# Tracing binder changes against a CIA30 family protein

The target is a CIA30 family protein from Pseudomonadota.

Target sequence: MQAEVSTENNGGFVQMALDLADGEALDASSYAGLEIEVFGNGERYNAHLRTTDTRLPWQAYRASFSAEPQWRRLLLPFSDFAPHRIDQPLRRDRLRRLGLVAIGRPFTAELCVARVALYRGDD

Starting minibinder: MPNPDNNGAEFDVPIPARGESSRDVYEGWAWDAEERRWRLVRASVYLEVDRDGELLIPFRARPID

This is the structural model for those sequences.
Amino acid sequence: MQAEVSTENNGGFVQMALDLADGEALDASSYAGLEIEVFGNGERYNAHLRTTDTRLPWQAYRASFSAEPQWRRLLLPFSDFAPHRIDQPLRRDRLRRLGLVAIGRPFTAELCVARVALYRGDD
Amino acid sequence: MPNPDNNGAEFDVPIPARGESSRDVYEGWAWDAEERRWRLVRASVYLEVDRDGELLIPFRARPID
């Protein structure tokens, strides 16, 4: 008996997920997005944000980046995070989890992320 | 992650205390669309938190089957 596999992602993925709020919501309403430093194998990755509004496991807000084989500082504005399977817009006052997701070649994921931080817009 | 598309592996990685680090190995099944089979994937995660609270996350994943 073979389990049915969805084709919606067209392939598999590997994700590591970090709890941003120790079980409670993280309020990032005064910030413009995520700042990360990335060094990787040249493949594509997603950053997934989950909030208290993403109550189902398949819901997330997604932004993509490439992990170049040299250190790069990346700014991922919250406005770049597109809703996936959720109709509610991203509410920045209730962040819960950050996922780093291998989407290019998920079985050859190689990525180093430094300095996961929130950044402010022009203040 | 979408549940209808739950064809991947998700690893919940605890963040260590400030000034500490952790190293963990995770295994899980992920769908390989090119080979059209489930693959057992091993992921190595090293997490370091400096005294200012900044994270360093070397993440590597490889199939082991």
């Amino acid at each position: 008996m073979q389990a049915e596999v969805s084709t919606e992602n067209n392939g598999g993925f590997v994700q590591m997920a970090l709890d941003l709020a120790d079980g409670e919501a993280l309020d990032a309403s005064s910030y413009a997005g995520l700042e990360i430093e990335v060094f990787g194998n040249g493949e594509r990755y997603n950053a997934h944000l989950r909030t208290t509004d993403t109550r189902l496991p398949w819901q997330a807000y997604r932004a993509s980046f490439s992990a170049e084989p040299q250190w790069r500082r990346l700014l991922l504005p919250f406005s770049d995070f597109a809703p996936h399977r959720i109709d509610q817009p991203l509410r920045r006052d209730r962040l819960r989890r950050l996922g780093l997701v291998a989407i290019g070649r998920p079985f050859t994921a190689e990525l180093c992320v430094a300095r996961v931080a929130l950044y402010r817009g022009d203040d | 992650m979408p549940n209808p598309d739950n064809n991947g592996a998700e690893f919940d990685v605890p963040i260590p205390a400030r000034g500490e680090s952790s190293r963990d190995v995770y295994e899980g099944w992920a769908w390989d669309a090119e080979e059209r089979r489930w693959r057992l994937v091993r992921a190595s995660v090293y997490l370091e938190v400096d005294r200012d609270g900044e994270l360093l996350i070397p993440f590597r994943a490889r199939p082991i089957d």

All structures and effects on binding described here come from computation, not from laboratory measurement.

## P4Y/G8I

Binder residues P4, in a loop, and G8, in the first strand, have no known partners because the starting design cannot be placed reliably on the target. What happens when both become larger?

Result: The mutant is a poorer predicted binder, and the start remains the best design so far. Its placement is also uncertain, so neither new side chain has identifiable contacts.

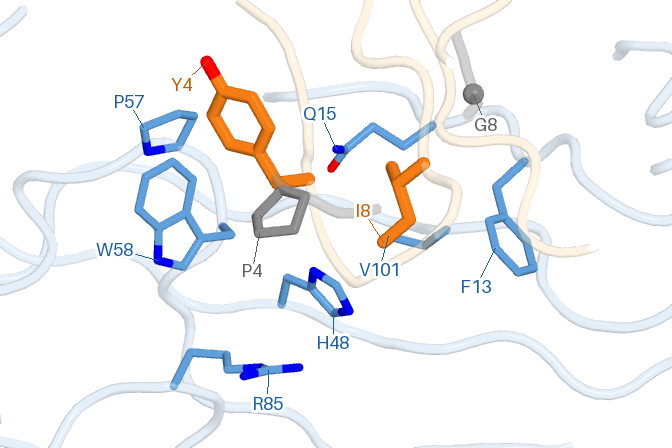
P4Y/G8I near target F13, Q15, W58 and R85, with old side chains gray, new ones orange and target residues blue. Dashes in these pictures mark polar contacts in a single prediction; the text goes by what most predictions agree on, which may be fewer bonds.

## P4T/E10M/V41R

The binder's loop P4, first-strand E10 and third-strand V41 have no established contacts. How does it fare with threonine, methionine and arginine there?

Result: It is predicted to bind worse, and the changes are dropped. The net charge becomes more positive, but no dependable pose links that to the loss.

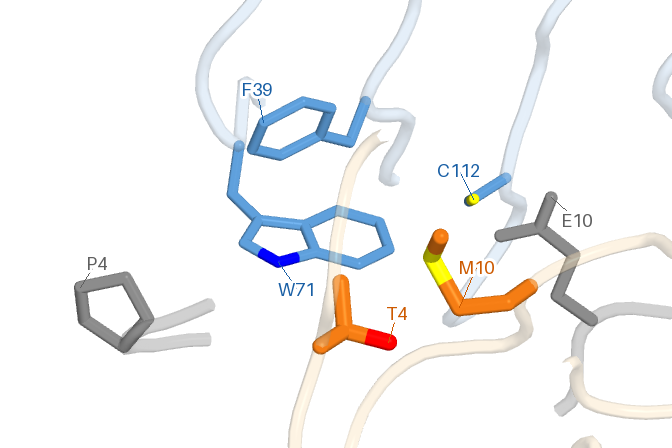
P4T/E10M near target F39, W71 and C112, with the old binder overlaid on the new pose.

## M1Q/G8L/A61V

Binder M1 opens the chain, G8 sits in the first strand and A61 in the fourth, all without known partners. What comes of a polar first residue and two greasier strand residues?

Result: This mutant comes out behind in the prediction and is set aside. With its position unresolved, no single change can be blamed.

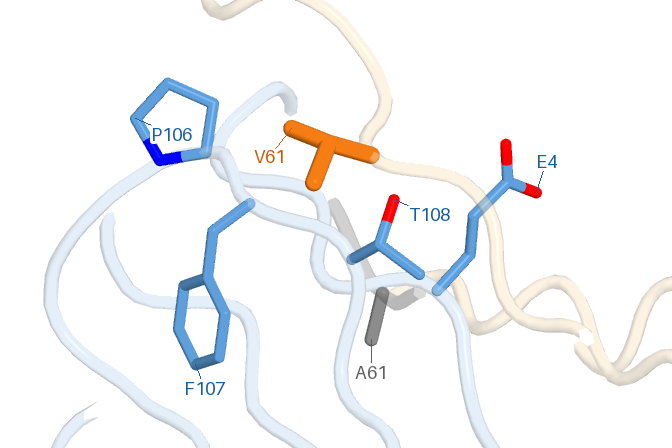
A61V near target E4, P106, F107 and T108, with the old binder superimposed on the new pose.

## F11L/R60K

What binder F11, in the first strand, and R60, in the fourth, touch is unknown. Does it matter if one loses its ring but stays hydrophobic, while the other stays positive?

Result: These conservative changes bring a predicted loss and are not kept. No trustworthy interface emerges to explain it.

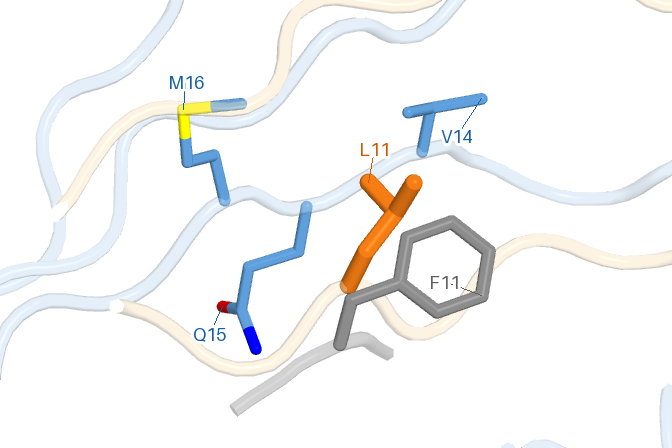
F11L beside target V14, Q15 and M16.

## N3L/E54S/A61Q

Binder N3 lies in the opening loop, and E54 and A61 in the fourth strand, none with assigned contacts. What if the loop gains a leucine and both strand positions become neutral and polar?

Result: The mutant is expected to be a weaker binder, so the start stays. Where it sits is still unclear.

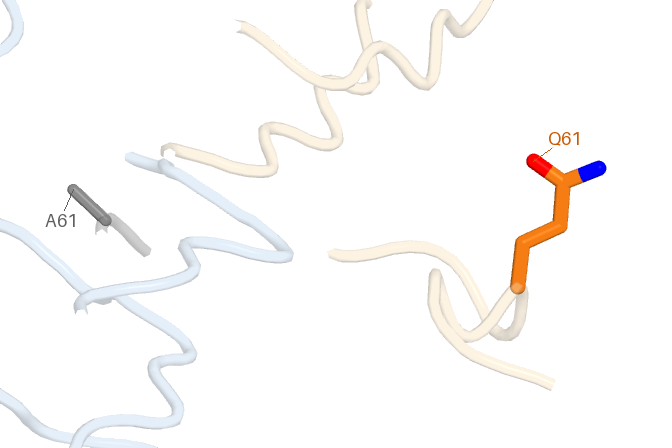
A61Q with the old binder overlaid on the new pose, and no target residue near enough to draw.

## F11L/L56W

The binder's first-strand F11 and fourth-strand L56 lack defined partners. What follows from removing an aromatic side chain at one and adding one at the other?

Result: The mutant is predicted to bind worse and is discarded, again without a credible pose. Both F11L mutants lose, but neither tests that change alone.

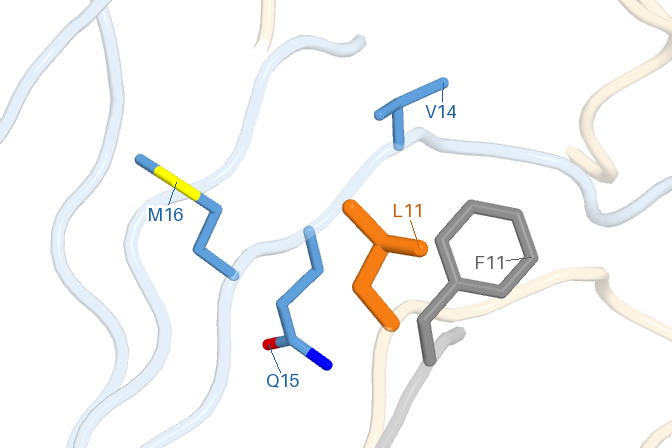
F11L with target residues V14, Q15 and M16.

## D12P/E54R

Binder D12 and E54 are acidic residues in the first and fourth strands, with undetermined contacts. How do a proline and a charge reversal affect the design?

Result: They give a predicted loss, and neither is retained. Proline lacks the backbone NH used in strand pairing, a possible cost that the uncertain pose cannot confirm.

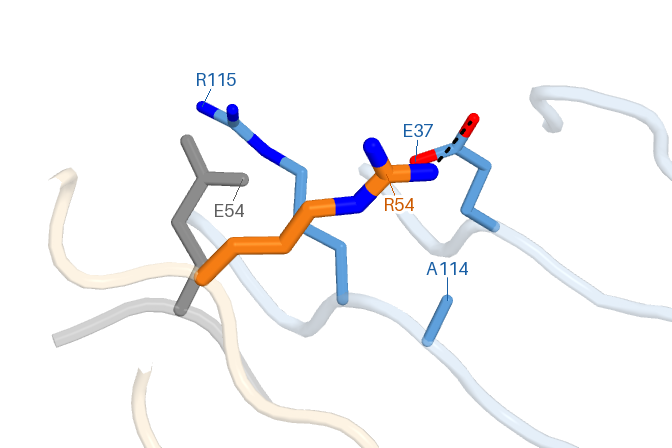
E54R near target E37, A114 and R115.

## N3Q/D5N/D12E

Binder loop residues N3 and D5 and first-strand D12 have no settled neighbors on the target. What if two side chains lengthen slightly and D5 gives up its charge?

Result: The mutant is a poorer predicted binder and goes no further. Its contacts are too uncertain to suggest why.

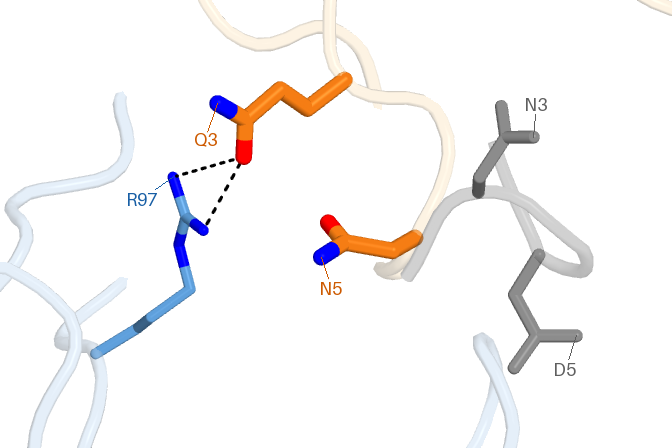
N3Q/D5N and target R97, with the old binder laid over the new pose.

## F11Y/A33Y

Neither first-strand F11 nor loop residue A33 of the binder has a known partner. Does tyrosine, a ring carrying a hydroxyl, suit these positions?

Result: The pair falls behind the start in the prediction and is dropped. Neither tyrosine can be placed with confidence.

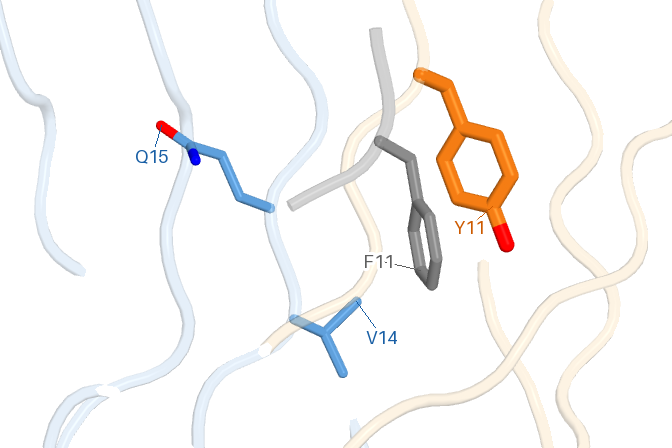
F11Y next to target V14 and Q15.

## F11T/L47M

Binder F11 and third-strand L47 are hydrophobic, with unresolved contacts. What do a small polar threonine and a flexible methionine do in their place?

Result: This mutant is expected to be a weaker binder and is not kept. Every F11 replacement has lost, though always alongside another change and without a reliable pose.

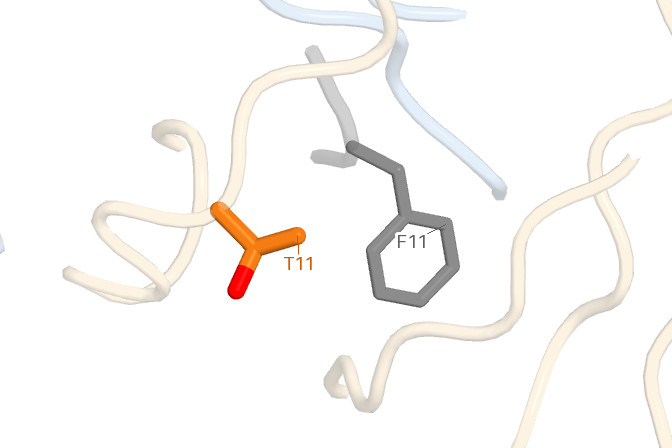
F11T with the old binder superimposed on the new pose, and no target residue within drawing range.

## E10L/A61S

The binder's E10 and A61, in the first and fourth strands, have no assignable partners. How does exchanging an acid for leucine and adding a hydroxyl at 61 play out?

Result: The mutant is predicted to bind worse, leaving the start in place. Its doubtful placement offers no explanation.

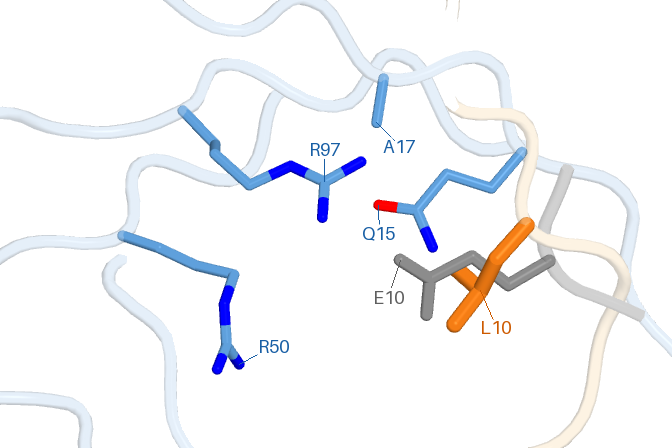
E10L among target Q15, A17, R50 and R97.

## E10H/F59Y

Contacts are unknown for binder E10 and fourth-strand F59. What happens with histidine at the first and tyrosine at the second?

Result: It is a predicted loss, with no firm pose, and both changes are dropped. All E10 replacements remove a negative charge, which may matter, but none comes alone.

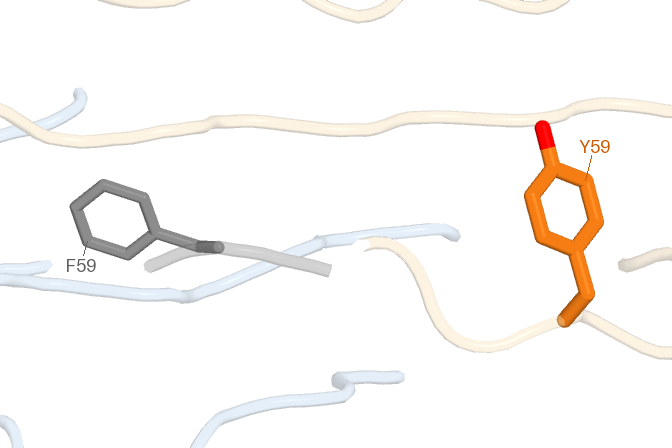
F59Y with the old binder overlaid on the new pose, and no target residue close enough to show.

## M1Y/N7H/V13T

Binder M1, N7 and V13 all lie in loops and have no established partners. What is the effect of adding two rings and making position 13 more polar?

Result: The mutant comes out behind in the prediction and is set aside. There are no dependable contacts to account for this.

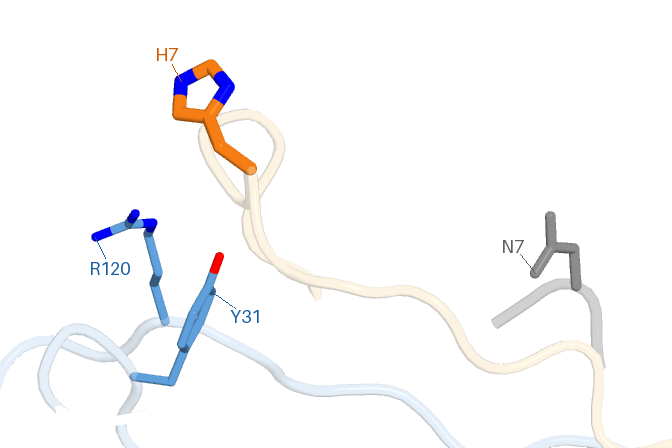
N7H near target Y31 and R120, with the old binder laid over the new pose.

## L55M/A61V

Binder L55 and A61 sit toward opposite ends of the fourth strand, with no known contacts. How do a flexible methionine and a branched valine fare there?

Result: The mutant is expected to be a much stronger binder and becomes the best design so far, carrying both changes forward.

It now has a well-defined pose. Binder M55 forms a backbone hydrogen bond with target R115 and rests against V116. Binder V61 pairs its backbone with target A109 and nestles among V14, P106, F107 and A109. Valine favors strands and offers more nonpolar surface than alanine, so it plausibly helps anchor this strand along the target's. Yet A61V also appears in the losing M1Q/G8L/A61V, and L55M is never tried alone, so the credit belongs to the pair.

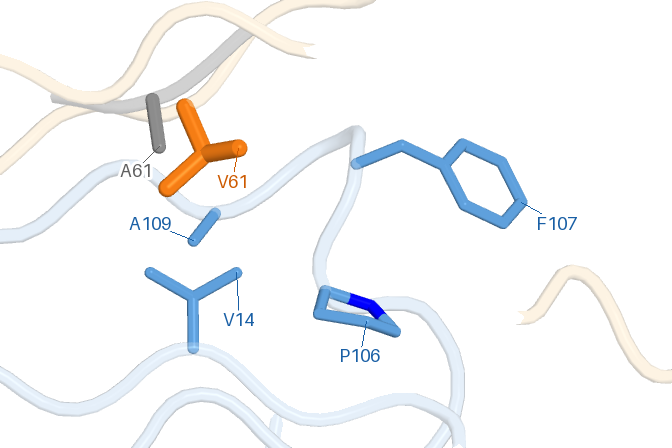
A61V with target V14, P106, F107 and A109.

## P2A/R39K/P58M

In the best design so far, binder loop residue P2 makes no lasting target contact, third-strand R39 only grazes target F107, and fourth-strand P58 lies against target C112. What comes of replacing both prolines and swapping arginine for lysine?

Result: This is a large predicted gain, and all three changes join the best design so far.

Binder A2 brushes target W58, K39 settles against target F107, and M58 keeps the contact with target C112. Elsewhere, binder P4 now rests on target W58 and R85, and binder D5 hydrogen-bonds to target H84, while binder L56 loses touch with C112. Removing a proline may make the fourth strand more regular, and the opening loop appears better seated. These are inferences, since no change is isolated.

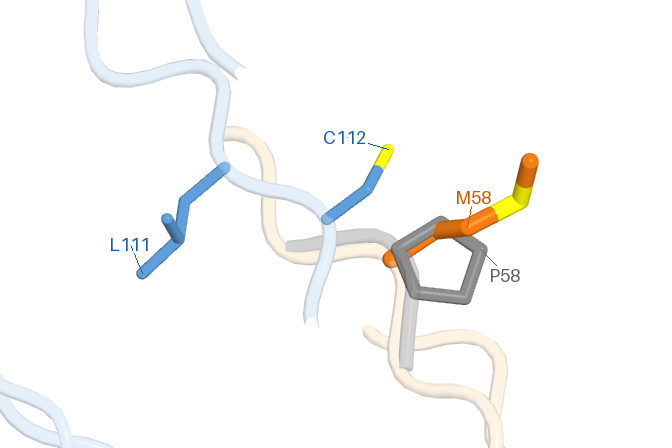
P58M beside target L111 and C112.

## A2G/P4M/A9L

Binder A2 lightly touches target W58, and binder P4, in the same loop, leans on target W58 and R85. First-strand A9 makes backbone hydrogen bonds with target F13 and Q15. What if the loop becomes more flexible and position 9 bulkier?

Result: The mutant is a poorer predicted binder than the best design so far, and its changes are dropped.

Binder G2 and M4 hold no persistent target contacts. Binder L9 keeps the backbone bonds and reaches target V14, and binder F11 gains contact with target Q15 and M16. However, binder D5 loses its bond to target H84, binder N7 leaves target G12, and binder E10 leaves target A17. Loosening the loop may cost more than the added nonpolar contact returns, although the three changes cannot be separated.

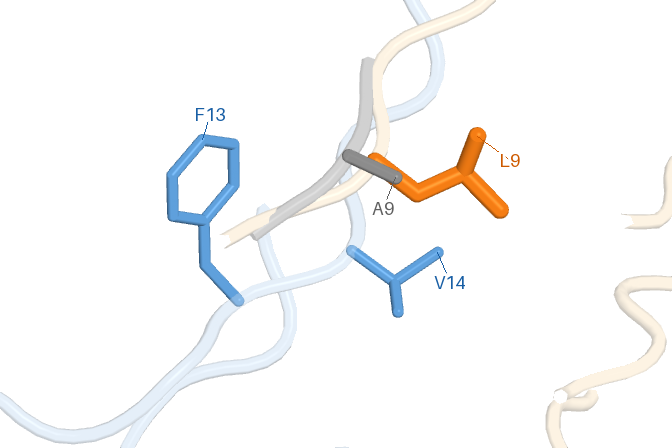
A9L next to target F13 and V14.

## The resulting design

The best design overall is the start plus P2A/R39K/L55M/P58M/A61V. It is predicted to bind far better than the start, with a confidently modelled interface.

Final sequence: MANPDNNGAEFDVPIPARGESSRDVYEGWAWDAEERRWKLVRASVYLEVDRDGEMLIMFRVRPID

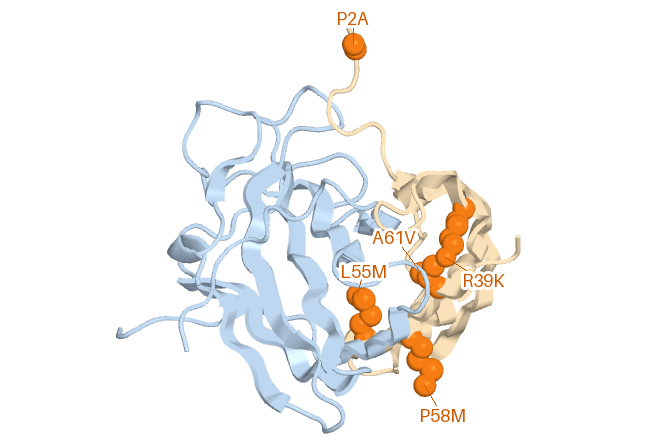
The final complex, with the target pale blue, the binder pale orange and side chains that differ from the start as orange spheres.

## What this target wants

The predictions favor a binder that pairs backbones with two target strands. Binder A9, F11 and V13 run along target F13 to A17, while binder M55, I57, F59 and V61 run along target A109 to R115.

Nonpolar side chains suit the surface between them. Binder F11, V13, V45, I57 and F59 cover target V14 and M16, with I57 also reaching target L100 and V113. Binder V61, A30, K39, V41 and P63 gather around target F107, and the binder's methionines at 55 and 58 meet target V116 and C112.

Complementary charges border this core. Acidic binder residues meet target arginines: D5 with R85, E10 with R50 and R97, D12 with R97, and E54 with R115. Binder R60 and R62 pair with target E110. In the opening loop, the model favors a proline at binder position 4, against target W58 and R85.

The predictions argue against loosening that loop, removing those acidic charges or replacing binder F11, and a proline at binder position 58 may also be worth avoiding. These cautions are tentative, because every mutant combines changes and most have no reliable pose.